Researcher: The target is a DUF3791 domain-containing protein from a Lachnospiraceae bacterium: MKKESYKVIMILLVPKIVNLIMERKGLDEIHACQAFYNSDLYEKLEQEENDLWQLNAEELYGIFDRAKEPDAIPA

The starting antibody Fv is: VH: EVQLVESGGGLVQPGGSLRLSCAASGFTIIAYVIHWVRQAPGKGLEWVAATEVFFGKPTYADSVKGRFTISADTSKNTAYLQMNSLRAEDTAVYYCARTGSTSGSAFDYWGQGTLVTVSS VL: DIQMTQSPSSLSASVGDRVTITCRASQSISDDLAWYQQKPGKAPKLLIYSASSLQSGVPSRFSGSRSGTDFTLTISSLQPEDFATYYCQQYRRLATFGQGTKVEIK

A model of the two together, with the target as the first chain:
Amino acid sequence: MKKESYKVIMILLVPKIVNLIMERKGLDEIHACQAFYNSDLYEKLEQEENDLWQLNAEELYGIFDRAKEPDAIPA
Amino acid sequence: EVQLVESGGGLVQPGGSLRLSCAASGFTIIAYVIHWVRQAPGKGLEWVAATEVFFGKPTYADSVKGRFTISADTSKNTAYLQMNSLRAEDTAVYYCARTGSTSGSAFDYWGQGTLVTVSS
Amino acid sequence: DIQMTQSPSSLSASVGDRVTITCRASQSISDDLAWYQQKPGKAPKLLIYSASSLQSGVPSRFSGSRSGTDFTLTISSLQPEDFATYYCQQYRRLATFGQGTKVEIK
């Protein structure tokens, strides 16, 4: 039910996020997919009890991008 | 329309406590970093604290570590600054601001500010 | 901590003047610098991000540049609404503001 709806939403969002990674980080599709699926963002997204499905691809990319710099504190 | 609205400022005695609120509308705070910046009367801007809301990672200026706690309640789309052990030098207008998603880590939207006066 | 040394602390200028404000970082911050405008009783407003990128809705008379750790905000032709205080801010590590530059009517 909620899990099935979540999977459908993620199928629609993941290609958009990967495309943003490719475009903004200059990565090819394989490396962009690797970066996404190994990210702290993805680790949280696969948990069923989050409300992240409400976010658009730009917002999710923002979370992804910040997670890649765990020792830097953006202002 | 992106908006941030601070509240909770007021007059408090040294050693006292206040909790400030930063109510966000037009965006979802979980996807952003929320900052508190203060400005003492007639002085410049001083960064105070930030929280990366999604990961729950708070960061503080040395001047407030151990006394101030930043937090967020995503269900209310609101960030908070709990200020304890207040001192006269904490007297300032307190702004909340967010980091832009397309403007790097610059502060693209600010609230109007709320005045905190710490005086005996 | 990264120190931001902003100069001048104040200046007087006339409408139509070219105004230049500088900030120096105590260490490399790459392009992680923003400029803000603040009018009395108001919150700061973002003008420039990433050292030289103009924020949406900001007039093109504002520009930013970088040379090493020296950063410059330029107002090419000062307008009446530009009399305000300007702050630089680094966001490479935490956030540090310059002390501000007050631009006043001559």
């Amino acid at each position: 039910m909620k899990k099935e709806s979540y999977k459908v939403i993620m199928i629609l969002l993941v290609p958009k996020i990967v495309n943003l990674i490719m475009e903004r980080k200059g990565l090819d599709e394989i490396h962009a997919c690797q970066a996404f699926y190994n990210s702290d963002l993805y680790e949280k997204l696969e948990q069923e009890e989050n409300d992240l499905w409400q976010l658009n691809a730009e917002e999710l990319y923002g979370i992804f991008d910040r997670a890649k710099e765990p020792d830097a504190i953006p202002a | 329309e992106v908006q941030l609205v601070e509240s909770g400022g007021g007059l408090v005695q040294p050693g006292g406590s206040l909790r400030l609120s930063c109510a966000a509308s037009g965006f979802t705070i979980i996807a952003y970093v929320i900052h508190w910046v203060r400005q003492a009367p007639g002085k410049g801007l001083e960064w105070v604290a930030a929280t990366e809301v999604f990961f729950g990672k708070p960061t503080y200026a040395d001047s407030v570590k151990g006394r101030f706690t930043i937090s967020a309640d995503t269900s209310k789309n609101t960030a908070y600054l709990q200020m304890n052990s207040l001192r006269a030098e904490d007297t300032a207008v307190y702004y909340c601001a967010r980091t832009g998603s397309t403007s790097g880590s610059a502060f693209d939207y600010w609230g109007q500010g709320t005045l905190v006066t710490v005086s005996s | 901590d990264i120190q931001m040394t902003q100069s001048p602390s104040s200046l007087s200028a006339s409408v139509g003047d070219r105004v230049t404000i500088t900030c120096r970082a105590s260490q490399s911050i790459s392009d992680d610098l923003a400029w803000y405008q603040q009018k009395p009783g108001k919150a700061p407003k973002l003008l420039i991000y990433s050292a030289s990128s103009l924020q949406s809705g900001v007039p093109s008379r504002f520009s930013g540049s970088r040379s090493g750790t020296d950063f410059t905000l330029t107002i090419s032709s000062l307008q009446p609404e530009d009399f305000a205080t300007y702050y630089c801010q680094q966001y490479r590590r935490l956030a540090t503001f310059g002390q501000g530059t007050k631009v006043e009517i001559k």

Modeller: Every structure and binding outcome we discuss is computed, and none is measured in an experiment.

Researcher: With each chain numbered sequentially, H: and L: marking the binder's heavy and light chains, and target residues unprefixed, tell me whether H:F27R affects binding.

Modeller: It seems to: predicted binding improves. The phenylalanine in CDR-H1 has no lasting contact with the target, whereas arginine forms a salt bridge with E59. Neighbouring H:T28 loses its packing against L55, but the new charge pair probably outweighs that. This mutant becomes the working design.

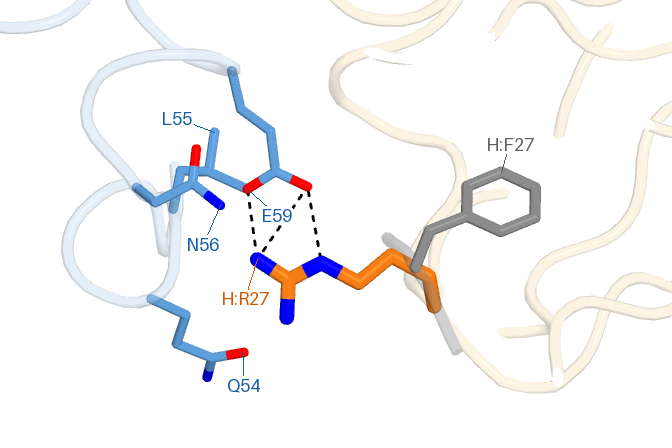
H:F27R is shown near Q54, L55, N56 and E59, with the old side chain gray, the new one orange and target residues blue. Only one of the repeated predictions is pictured each time, with dashes for its possible hydrogen bonds; the description keeps to bonds found in a majority of the models.

Researcher: Is H:F54W harmful or helpful?

Modeller: Harmful, according to the prediction. In CDR-H2, phenylalanine lies against K44, L52 and I63. With tryptophan there is no reliable pose, so contacts can't explain the decline, though the larger ring may fit poorly. The working design keeps H:F54.

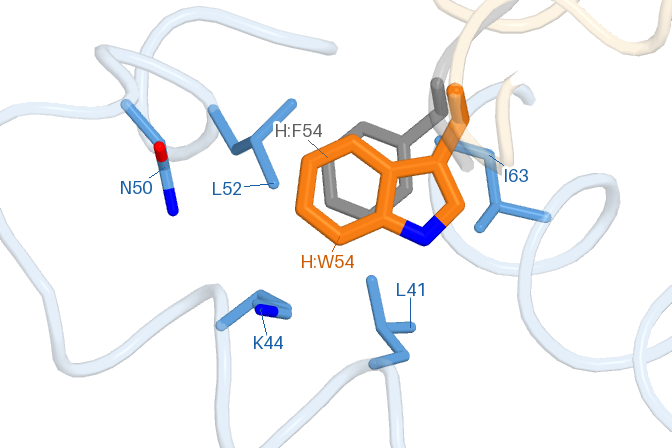
H:F54W is shown with target residues L41, K44, L52 and I63.

Researcher: Could L:L94F give the binder a tighter hold on the target?

Modeller: No, the modelled hold stays similar. Leucine in CDR-L3 only grazes I73. Phenylalanine rests against it more fully, and L:Y91 gains contact with A75. Extra nonpolar contact near the end of the target chain seems to add little, and the leucine stays.

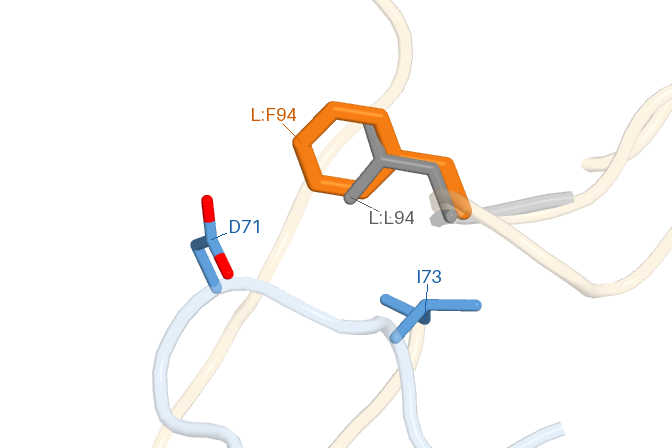
L:L94F is shown with target residues D71 and I73.

Researcher: If H:T59S/H:S101Q were the only difference from the working design, would binding remain the same?

Modeller: Yes, it is predicted to stay about the same. Either residue at H:59 in CDR-H2 just brushes I73. In CDR-H3, H:S101 hardly reaches E58, while glutamine hydrogen-bonds to N56 and lies against E58 and E59. The cost of taking these polar groups out of water may cancel the gain. Neither mutation is kept.

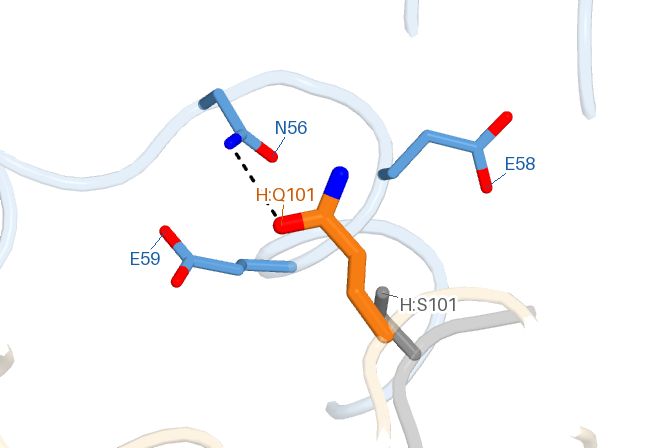
H:S101Q is shown with target residues N56, E58 and E59.

Researcher: Should I expect H:Y32W/H:F55S to boost binding?

Modeller: No, a decline is predicted. H:Y32 in CDR-H1 sits against E59 and hydrogen-bonds to it, whereas tryptophan only skims R66. H:F55 in CDR-H2 covers D40, I63 and A67, and serine keeps none of that. New hydrogen bonds from H:K57 and H:S105 to the backbone of P70 and A75, respectively, apparently don't compensate. Either mutation could be responsible, and both are dropped.

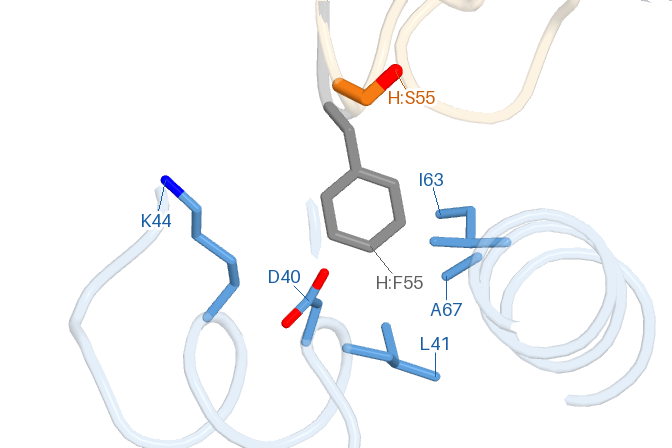
H:F55S is shown with target residues D40, I63 and A67.

Researcher: Tell me whether H:Y32E affects how the binder binds the target.

Modeller: It seems to: computed binding weakens sharply. The mutant has no trustworthy pose to set against tyrosine's contacts with E59. Plausibly, replacing a hydrogen-bond donor with a negative charge beside that glutamate causes repulsion, on top of losing the ring. The tyrosine stays.

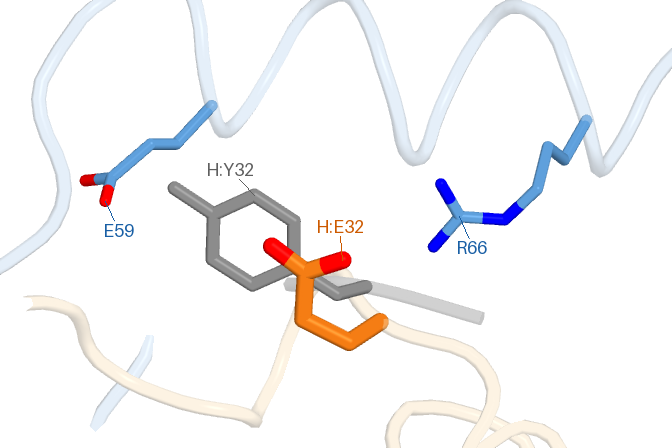
H:Y32E is shown with target residues E59 and R66.

Researcher: Is H:Y32L harmful or helpful?

Modeller: Very harmful, the prediction suggests, so it is not kept. The pose is again uncertain, leaving no new contacts to read. Leucine is neutral, so repulsion can't be the whole story at this position. My inference is that H:32 benefits from a flat ring bearing a hydroxyl for E59, a combination that leucine, glutamate and tryptophan all lack.

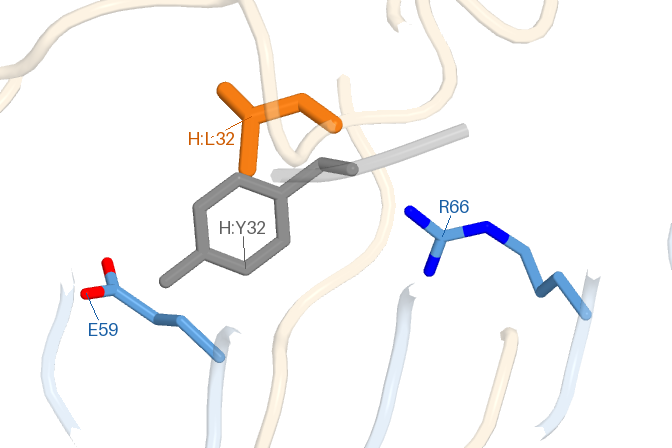
H:Y32L is shown with target residues E59 and R66.

Researcher: Could H:E52D/H:F55Y give the binder a tighter hold?

Modeller: Yes, a much tighter hold is predicted. Both sit in CDR-H2. The shorter aspartate keeps the salt bridge to R66 but gives up glutamate's packing against it. Tyrosine retains contact with I63 and A67, trades D40 for R66, and adds a hydrogen bond to the backbone of I63. Its hydroxyl may anchor the ring while aspartate leaves room beside R66, but the two contributions can't be separated. Both enter the working design.

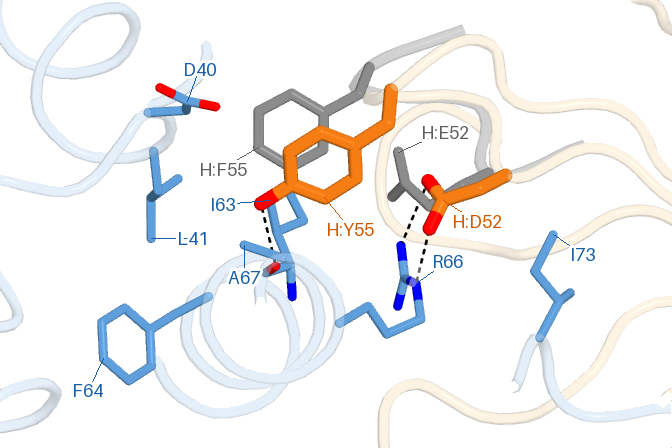
H:E52D/H:F55Y is shown with target residues D40, I63, R66 and A67.

Researcher: If H:I30D/H:Y55T were the only difference from that design, would binding remain the same?

Modeller: No, it is expected to fall steeply. H:I30 in CDR-H1 nestles against L52 and L55, a nonpolar patch ill suited to aspartate. Threonine is probably too short to replace tyrosine's packing and backbone hydrogen bond. Neither new residue keeps a stable contact, although H:F54 picks up L41. The loss can't be assigned to either alone, and both are discarded.

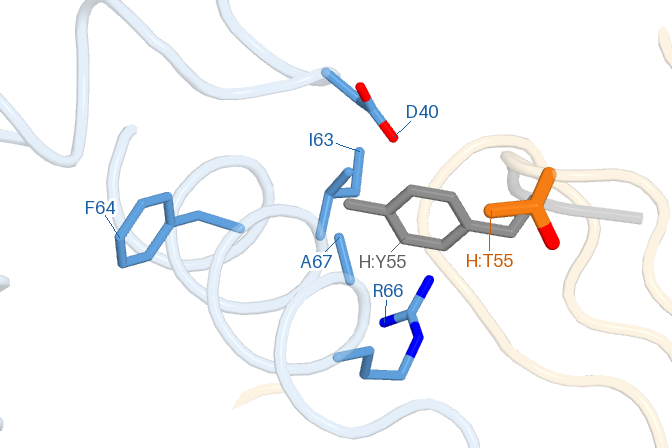
H:Y55T is shown with target residues I63, R66 and A67.

Researcher: Should I expect H:S103K to boost binding?

Modeller: No, expect no real change in predicted binding. This CDR-H3 serine has no consistent target partner. Lysine lies along D65 and R66 and forms a salt bridge with D65, while H:S101 gains a backbone hydrogen bond to R66. However, the lysine also comes close to the target's K25, and that repulsion may offset the gains. The serine stays.

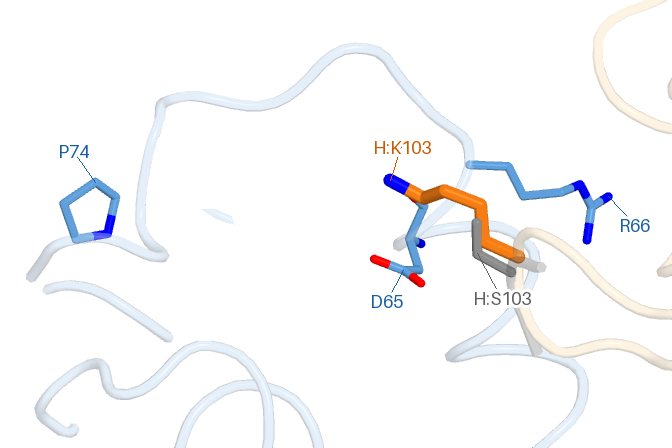
H:S103K is shown with target residues D65, R66 and P74.

Researcher: Tell me whether H:S101T affects binding.

Modeller: It doesn't appear to in the predictions. Serine makes only glancing contact with E58, and threonine, with its extra methyl group, settles against E58 and E59. As with glutamine, more contact with these acidic residues brings no evident benefit. The working design is unchanged.

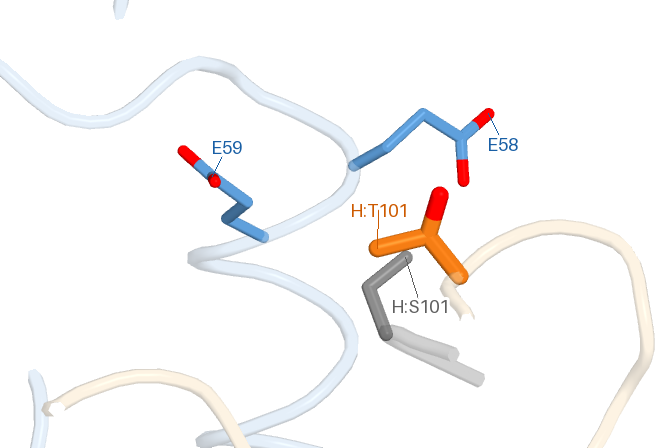
H:S101T is shown with target residues E58 and E59.

Researcher: Is H:T28K harmful or helpful?

Modeller: Helpful, as modelled. Threonine in CDR-H1 scarcely meets L55, whereas lysine stretches along Q54 and L55 and hydrogen-bonds to Q54. Its long carbon chain and terminal amine seem to suit this pairing of nonpolar and polar neighbours. Elsewhere, H:F54 gains contact with D40 and L41, and H:A31 loses contact with I63. The mutation joins the working design.

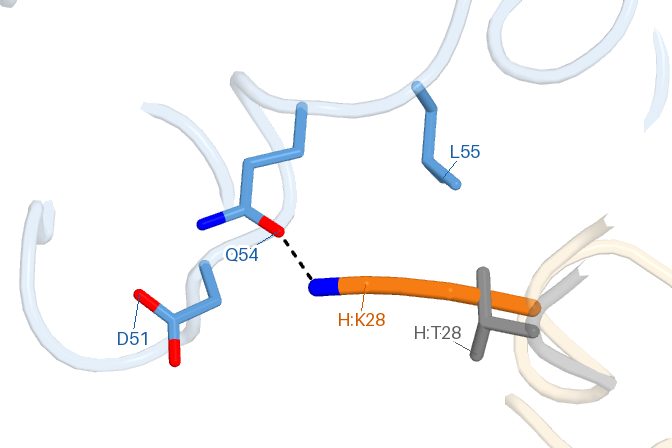
H:T28K is shown with target residues D51, Q54 and L55.

Researcher: Could H:R27F/H:Y55L tighten the hold on the target?

Modeller: No, the computed hold is far looser. Restoring phenylalanine removes the salt bridge to E59. Leucine at H:55 reaches only A67, losing I63, R66 and the backbone hydrogen bond. H:K28 also loses its packing with Q54, and H:F54 with L41, though H:A31 regains I63. Disrupting two anchors at once may explain the size of the drop. Neither mutation is kept.

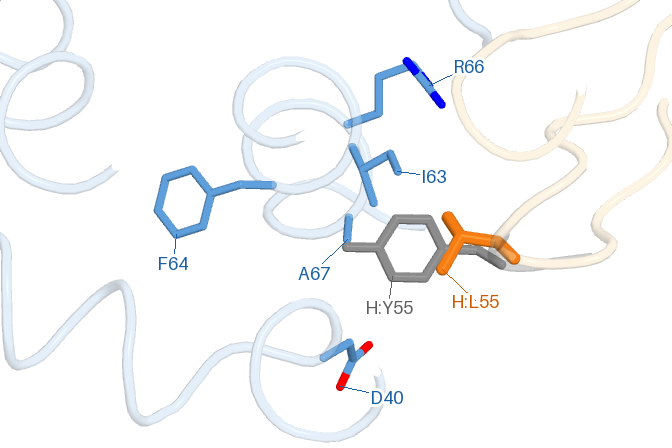
H:Y55L is shown with target residues I63, R66 and A67.

Researcher: With H:S101D/H:T102V as the only difference, would binding remain the same?

Modeller: Yes, predicted binding is about the same. Serine's faint contact with E58 gives way to an aspartate near the like-charged E59, while H:102, also in CDR-H3, has no steady contact as threonine or valine. The contacts don't explain why the added negative charge is tolerated. The pair is not carried forward.

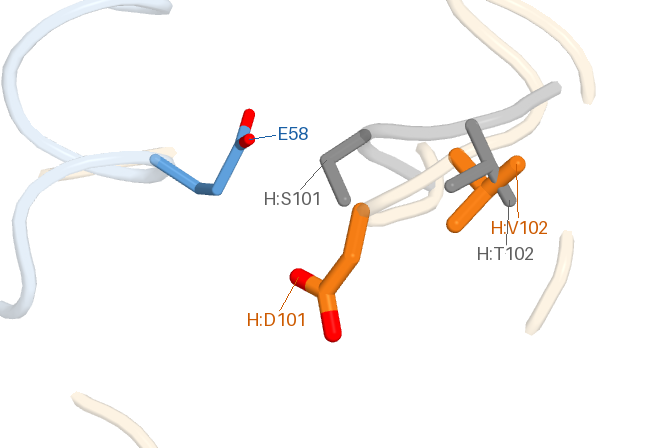
H:S101D/H:T102V is shown with target residue E58.

Researcher: Should I expect H:R27L to boost binding?

Modeller: No, expect a decline in modelled binding. The salt bridge to E59 disappears, leucine finds no stable partner, and H:K28 loses its packing against Q54. Both leucine and phenylalanine fare worse than arginine here, which suggests that a positive charge within reach of E59 matters more than nonpolar bulk. The arginine stays.

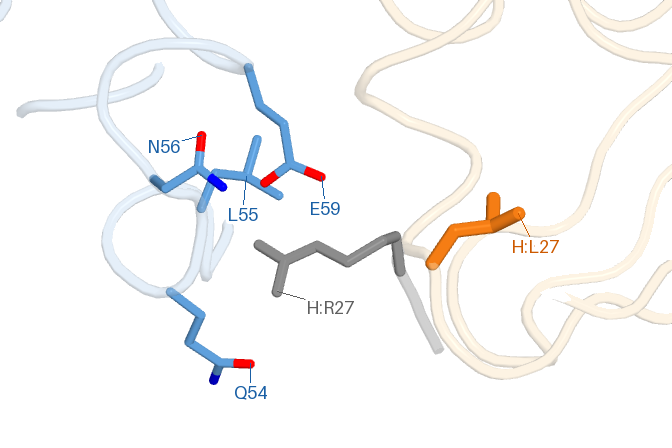
H:R27L is shown with target residues Q54, L55, N56 and E59.

Researcher: Which design is best overall?

Modeller: The one carrying H:F27R/H:T28K/H:E52D/H:F55Y. It is predicted to bind far better than the start, and its interface is modelled with confidence. Its sequence is: VH: EVQLVESGGGLVQPGGSLRLSCAASGRKIIAYVIHWVRQAPGKGLEWVAATDVFYGKPTYADSVKGRFTISADTSKNTAYLQMNSLRAEDTAVYYCARTGSTSGSAFDYWGQGTLVTVSS VL: DIQMTQSPSSLSASVGDRVTITCRASQSISDDLAWYQQKPGKAPKLLIYSASSLQSGVPSRFSGSRSGTDFTLTISSLQPEDFATYYCQQYRRLATFGQGTKVEIK

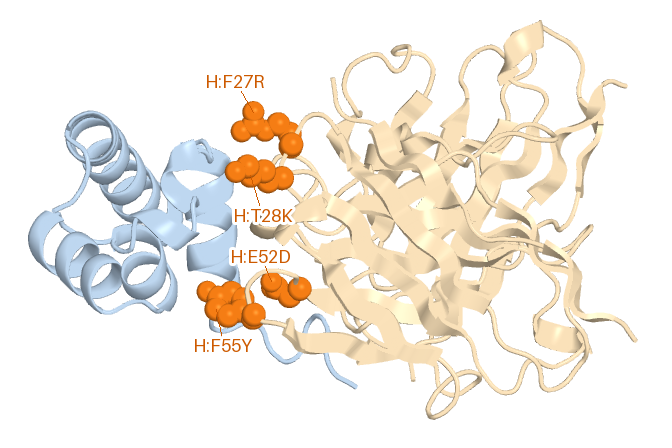
The final complex is shown with the target pale blue, the binder pale orange and the side chains that differ from the start as orange spheres.

Researcher: What does this target want from a binder?

Modeller: The predictions favor an interface carried by CDR-H1 and CDR-H2. In CDR-H1, that means arginine at H:27 and tyrosine at H:32, both engaging E59, and lysine at H:28 reaching Q54 and L55. Nonpolar isoleucine at H:30 meets L52, though its own contribution is not isolated. In CDR-H2, they favor phenylalanine at H:54 against L41, K44 and I63, and aspartate at H:52 together with tyrosine at H:55, which pair with R66 and the backbone of I63, respectively.

They argue against nonpolar residues at H:27, glutamate or leucine at H:32, and tryptophan at H:54. Every mutant without a ring at H:55 also fares worse, although each carries a second mutation. Extra contacts from H:101, H:103 or L:94 leave predicted binding about where it is.